The target is a LAGLIDADG homing endonuclease from Rotaria, with this sequence: MPPFSNRSSSVRYLDLRGFNHFGHCQYYNDQQCSSLIRSPLGNQCEFLVIEVEKRTNIIDLVNKMNNLRSLNVRCRDRNKNDNELIKWLQTRLPSTCSFAKDSKFSNDIRLWIR

The site spans a target strand running from R12 to D15, its flanking loops and a neighboring helical surface that includes L36, P40 and L41. The binder is a 76-residue minibinder that starts as: DKDKEDELTLPLNLAGEQVPVTITVTDKGLTVDVTNGVTATITVEEEKDDYITYKVTFSYNNDSYTLRVRAISRKQ

This is the structural model for those sequences.
Amino acid sequence: MPPFSNRSSSVRYLDLRGFNHFGHCQYYNDQQCSSLIRSPLGNQCEFLVIEVEKRTNIIDLVNKMNNLRSLNVRCRDRNKNDNELIKWLQTRLPSTCSFAKDSKFSNDIRLWIR
Amino acid sequence: DKDKEDELTLPLNLAGEQVPVTITVTDKGLTVDVTNGVTATITVEEEKDDYITYKVTFSYNNDSYTLRVRAISRKQ
Repeated sequence: MPPFSNRSSSVRYLDLRGFNHFGHCQYYNDQQCSSLIRSPLGNQCEFLVIEVEKRTNIIDLVNKMNNLRSLNVRCRDRNKNDNELIKWLQTRLPSTCSFAKDSKFSNDIRLWIR
Repeated sequence: DKDKEDELTLPLNLAGEQVPVTITVTDKGLTVDVTNGVTATITVEEEKDDYITYKVTFSYNNDSYTLRVRAISRKQ
């Protein structure tokens, strides 16, 4: 998958992972995910790195971010079983989505959306 | 595909409160719009031929939150 086109005037990559000064990350909730989806930058975003509270937030991002091509996500609602989460997503996302674990320590899941 | 600025509005959790912030990315860089009491510091963390990574730190009361926004563009 080529990451970007040579003819694109603007391509957006958002890494919205953040930590406070205590090292605690912010998992985005339903309202925050909705704000991202409705925002012009979010709607144009092609590559997103984010941490979310619920597995259903992942479904919303994939289905509603119309230009999204790649999503790197950590989900708080993973119950220490990343394989179960991936299978849960596979049954609910288009069959054209591909999945991989980004790193065994990060518990991030990478999706390629076609 | 528009030539205009792109906005992202997020309610961030700072000091136990939902604090709305707006991040705007254009050809000229990244700017932020925040409510009273919130400060933001923007630095260019990484600049390459095909992308710029901005580090944005929001501070409210005695809490802070740092995130990264990478703007990718082709200048051809």

All structures and outcomes here are computed predictions rather than measurements, and real binding may differ. Each design is made from the template, the best design so far, and substitutions always refer to the binder.

Does L8F, in the binder's first strand, tend to improve or spoil binding? It is predicted to spoil it. Leucine rests against target L16, L36 and L41, whereas phenylalanine meets target V11, L14 and L41. The backbone hydrogen bonds from binder E7 to target L41 and from binder T9 to target S39 disappear, suggesting that the bulky ring displaces the strand. L8 stays.

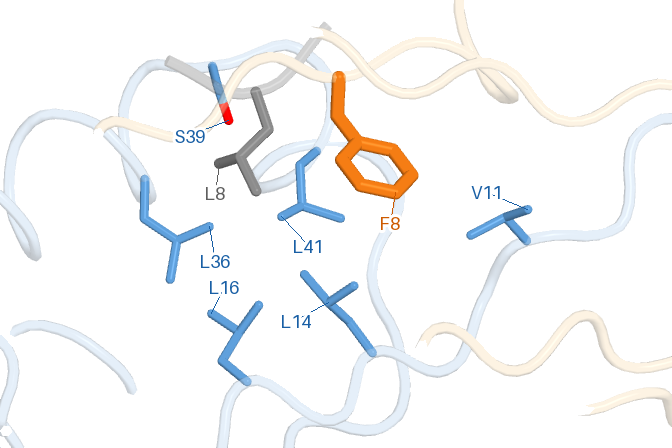
L8F, with the old side chain gray, the new one orange and target V11, L14, L16, L36 and L41 blue. Dashes in these pictures mark polar contacts in a single prediction; a bond that most other predictions lack is treated as absent in the text.

How should E7I rank against the template? Above it in predicted binding, so it becomes the template. Both residues touch target P40 and pair with the backbone of target L41, while binder D6 gains contact with target V11 and a hydrogen bond to its backbone. Isoleucine favors strands and may suit the nonpolar proline ring better than a charged glutamate does.

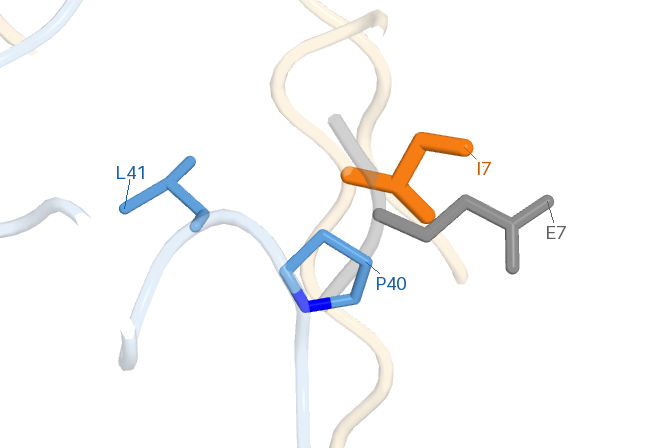
E7I with target P40 and L41.

Is binding gained or reduced with L8I? Reduced, by prediction. Isoleucine keeps the contacts with target L36 and L41 and adds target S39, so lost contacts do not explain the result. The two side chains are the same size, but isoleucine branches closer to the backbone and may fit less well here. The template keeps leucine.

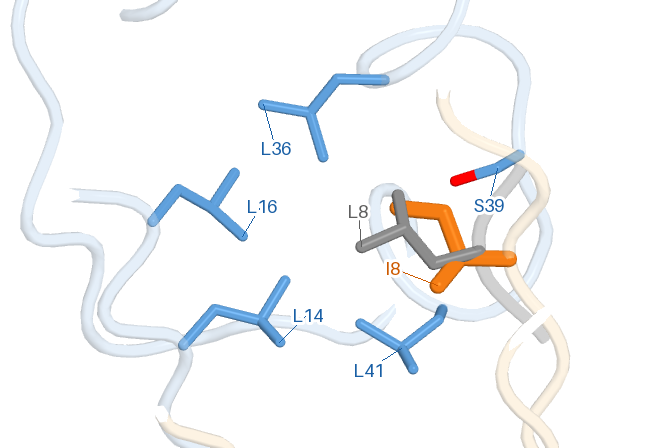
L8I with target L36, S39 and L41.

Does D6A/T66S help or harm binding? It is expected to help, and both substitutions carry forward. Alanine gives up hydrogen bonds to target S9 and V11 but stays against target L41. In the sixth strand, serine loses threonine's backbone pairing with target F19, while binder Y65 gains a hydrogen bond to target Y28. Removing a charge beside a leucine may help, but neither substitution can be credited alone.

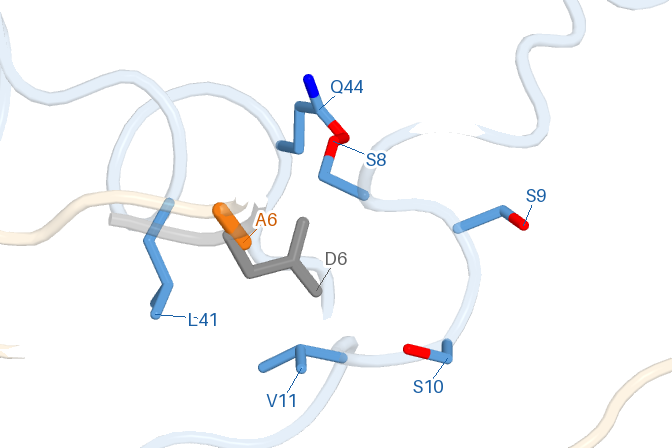
D6A with target S9, V11, L41 and Q44.

Where does L10I/Y65Q rank against the template? Below it in predicted binding, so it is dropped. Binder position 10 keeps target Y28 but trades the nonpolar target L36 for Q32 and S35. Glutamine at 65 preserves the hydrogen bond to target Y28 but loses the one to the backbone of target L16. Either loss could matter.

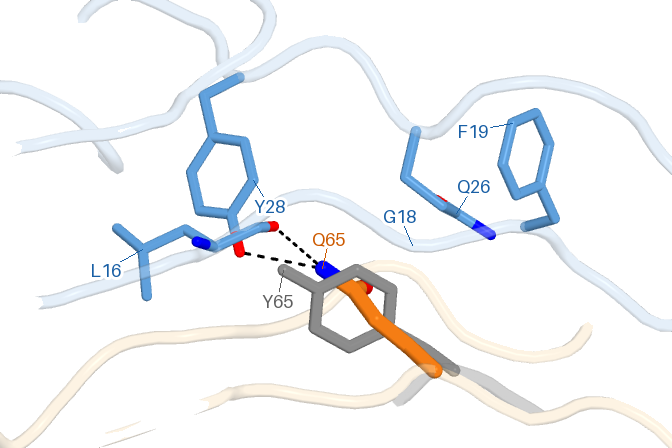
Y65Q with target L16, G18, Q26 and Y28.

Is binding gained or reduced with L10F/D63A? Greatly reduced in the model, and the template stands. Phenylalanine touches target Y28 but no longer L36. Alanine, in the sixth strand, loses aspartate's contact with target N20 and its hydrogen bond to the backbone of target H21. An oversized ring, a missing polar anchor or both may be responsible.

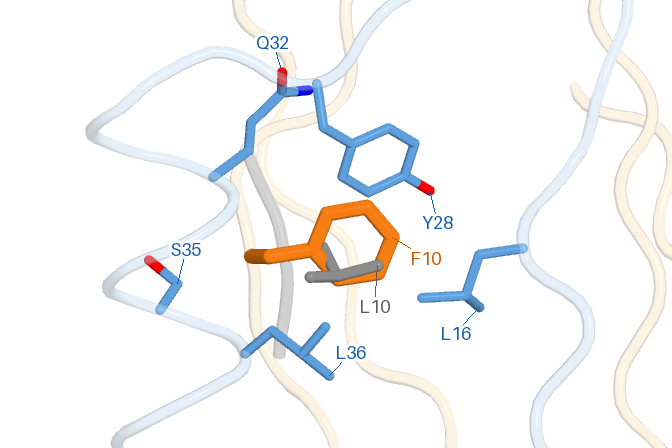
L10F with target Y28 and L36.

Does N13F/I72S improve or spoil binding? The prediction suggests neither, so the template is unchanged. Binder position 13 keeps its backbone hydrogen bond to target Q26 and adds contact with target Q32. Position 72 leaves target R12 but remains paired with target S10, adding a hydrogen bond there. The surviving backbone bonds may explain the tolerance.

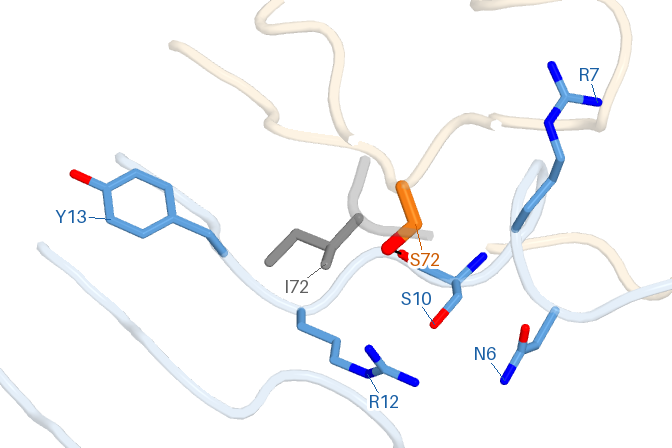
I72S with target S10 and R12.

How should K4D be ranked? Level with the template in predicted binding, and it is not kept. This loop lysine has no lasting partner on the target, whereas aspartate hydrogen bonds to target S9. Such a bond may do little more than replace one with water.

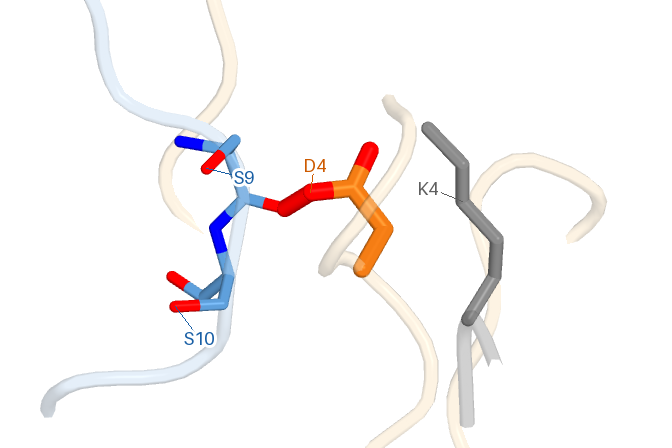
K4D with target S9 and S10, the old binder laid onto the new pose.

Is binding gained or reduced with Y65W? Predicted binding falls sharply, so Y65 stays. Tryptophan lies against target G18, F19, Q26 and Y28, but lacks tyrosine's hydrogen bonds to target Y28 and the L16 backbone. Broader aromatic contact apparently cannot replace those bonds, even with a new salt bridge between binder R74 and target E46.

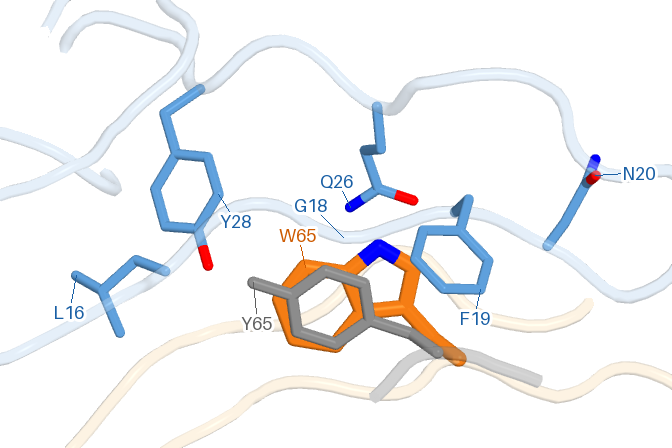
Y65W with target L16, G18, F19, Q26 and Y28.

Does I7V/R70M tend to improve or spoil binding? It is expected to do neither, and is set aside. Valine loses contact with target P40 but stays paired with target L41. Methionine retains arginine's backbone pairing and contact with target Y13 and extends both to target R12. Backbone bonding may matter more here than these side-chain differences.

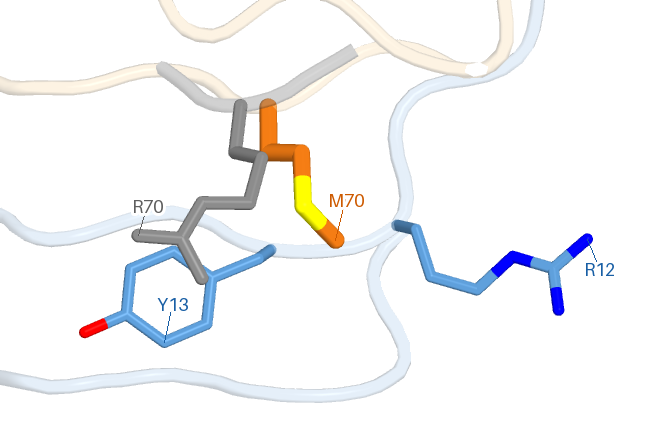
R70M with target R12 and Y13.

Where does V25A/I72E rank? Above the template in predicted binding, and it takes over that role. Alanine, in the second strand, only grazes target V11, which valine touches firmly. Binder position 72 leaves target R12 and switches its backbone pairing from target S10 to S9, while binder V69 gains contact with target L14. The sixth strand may sit better, though the effects of the two substitutions cannot be separated.

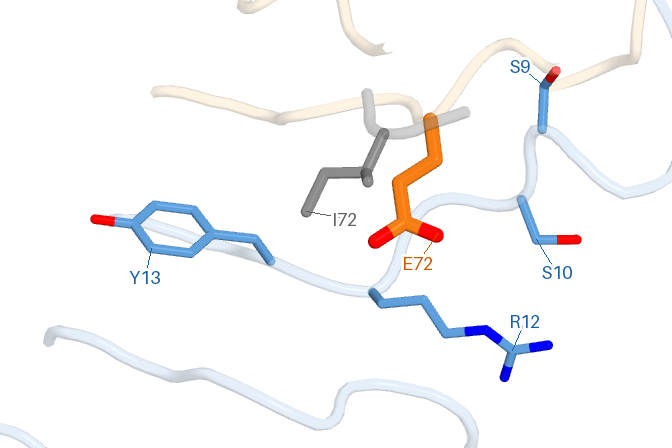
I72E with target S9, S10 and R12.

Is binding gained or reduced with T26S/R74P? Neither, by prediction, so the template stands. Serine, in the second strand, gains a backbone hydrogen bond to target S8, while proline, in the binder's tail, gives up arginine's contact with that residue and just brushes target N6. These changes may be minor or may cancel.

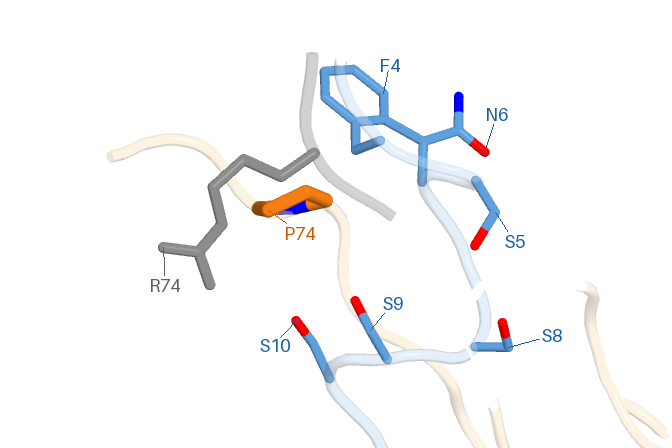
R74P with target N6 and S8.

Does N61K/R68Y help or harm binding? It is predicted to do neither, and is not carried forward. Binder position 61 lies in a loop and has no consistent target partner with either side chain. Tyrosine at 68 keeps the sixth strand's backbone pairing with target D15 and also rests against that residue. The backbone bond, which both residues supply, may be what counts here.

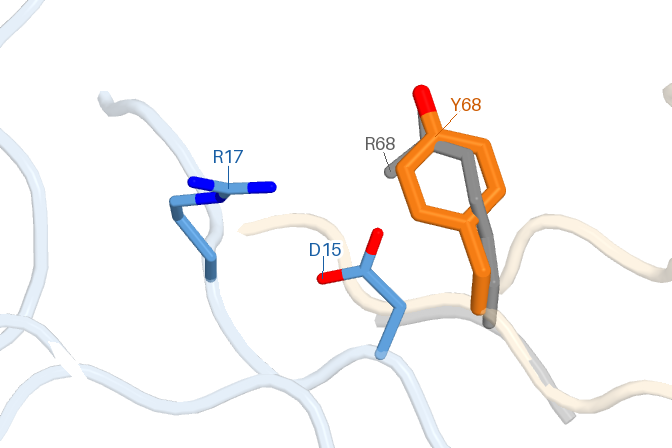
R68Y with target D15 and R17.

How should R74E/Q76N rank against the template? Level with it in modelled binding, and neither substitution is kept. Arginine's contact with target S8 goes, as does glutamine's faint touch on target N6 and S8. Neither replacement finds a stable partner, and the lack of a penalty suggests that the binder's tail contributes little.

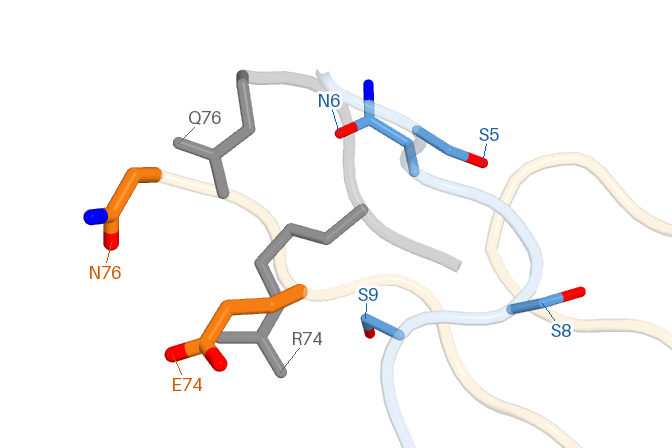
R74E/Q76N with target S5, N6, S8 and S9.

Is binding gained or reduced with A25S/K75F? Neither is expected, so the template remains. Serine, like alanine, is small and only skims target V11 and L41. Phenylalanine settles against target R7, where lysine has no regular contact, and binder R74 pairs with the backbone of target S8. Adding contacts in the tail seems to matter as little as removing them.

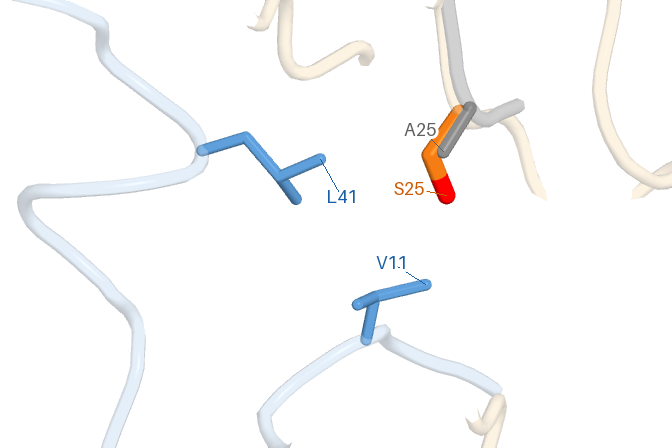
A25S with target V11 and L41.

Does L10R/R74E tend to improve or spoil binding? It is predicted to spoil it badly, and is dropped. Arginine stays against target Y28 and hydrogen bonds to the backbone of target Q26, but loses target L36. The binder shifts, and its first strand loses the backbone hydrogen bonds to target S39 and L41. A salt bridge from binder E74 to target R12 does not make up the difference. Since R74E is tolerated alongside Q76N, the likelier cause is the charge placed on a nonpolar patch by L10R.

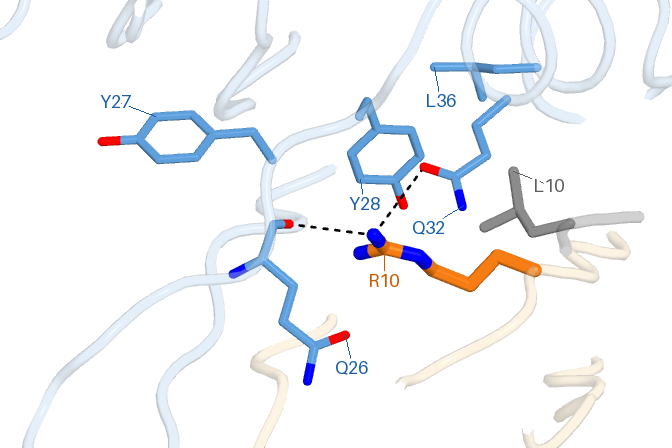
L10R with target Q26, Y28 and L36.

Where does Q18N/Y65W rank? Far below the template in predicted binding, so it is not kept. Binder position 18, in the second strand, makes only glancing contact with target Q31 in either form. Tryptophan again lies against target G18, Q26 and Y28 without tyrosine's two hydrogen bonds. Y65W alone gives a large fall on an earlier template, so it probably accounts for this one too.

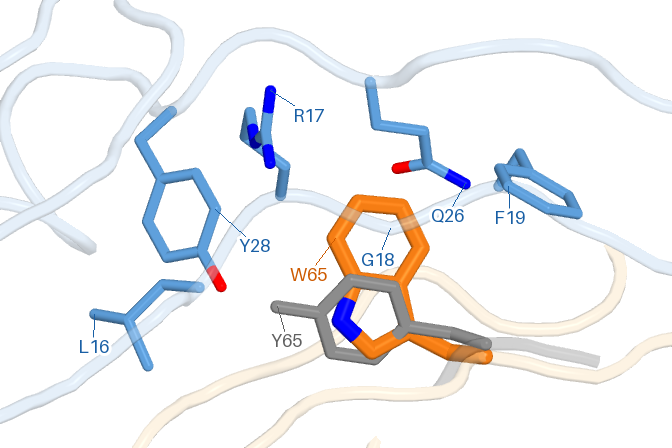
Y65W with target L16, G18, Q26 and Y28.

Is binding gained or reduced with D3S/R74H? Neither in the model, and the template holds. Binder position 3, in a loop, has no settled target contact before or after. Histidine gives up arginine's contact with target S8 at no apparent cost, which agrees with the tolerance of proline and glutamate there.

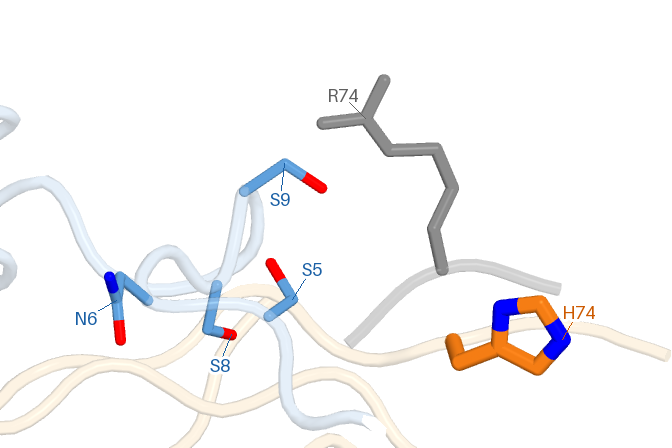
R74H with target S5, N6, S8 and S9.

Does L8Q/R70M improve or spoil binding? It is expected to spoil it severely, so the template stays. Glutamine keeps target L41 but loses L36. The binder moves, its first strand loses the backbone hydrogen bonds to target S39 and L41, and binder L10 also leaves target L36. Methionine preserves arginine's contacts with target Y13 and is tolerated alongside I7V, so the likely cause is a polar amide placed among the target's leucines.

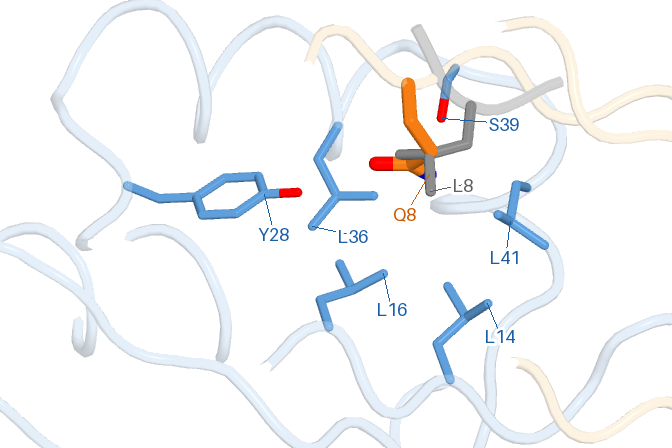
L8Q with target L36, S39 and L41, the old binder laid onto the new pose.

The best design overall carries D6A/E7I/V25A/T66S/I72E. It ranks far above the start in predicted binding, its interface is modelled with confidence, and its sequence is: DKDKEAILTLPLNLAGEQVPVTITATDKGLTVDVTNGVTATITVEEEKDDYITYKVTFSYNNDSYSLRVRAESRKQ

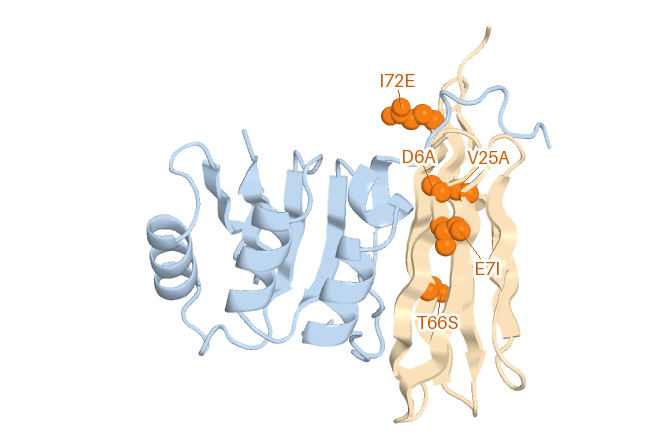
The whole final complex, with the target pale blue, the binder pale orange and the side chains that differ from the start as orange spheres.

The predictions favor a binder that holds this target with two strands. In the first, positions 7 and 9 make backbone hydrogen bonds to target L41 and S39, while L8 covers target L36 and L41 and L10 covers target Y28 and L36. Leucine is preferred at both 8 and 10: every design with an aromatic, differently branched, polar or charged replacement ranks lower, although position 10 is only ever changed in pairs. Position 7 favors isoleucine over glutamate, and valine appears acceptable.

In the sixth strand, the predictions favor tyrosine at 65, hydrogen bonded to target Y28 and the L16 backbone, and argue strongly against tryptophan. Binder positions 68, 70 and 72 pair with the backbone of target D15, Y13 and S9 and seem to accept varied side chains. Small residues at 6, 25 and 66 and glutamate at 72 are favored as the pairs in which they appear. Extra contacts at the binder's ends bring no predicted gain, and the substitutions most worth avoiding are those that disturb the two leucines, the tyrosine or the backbone bonds beside them.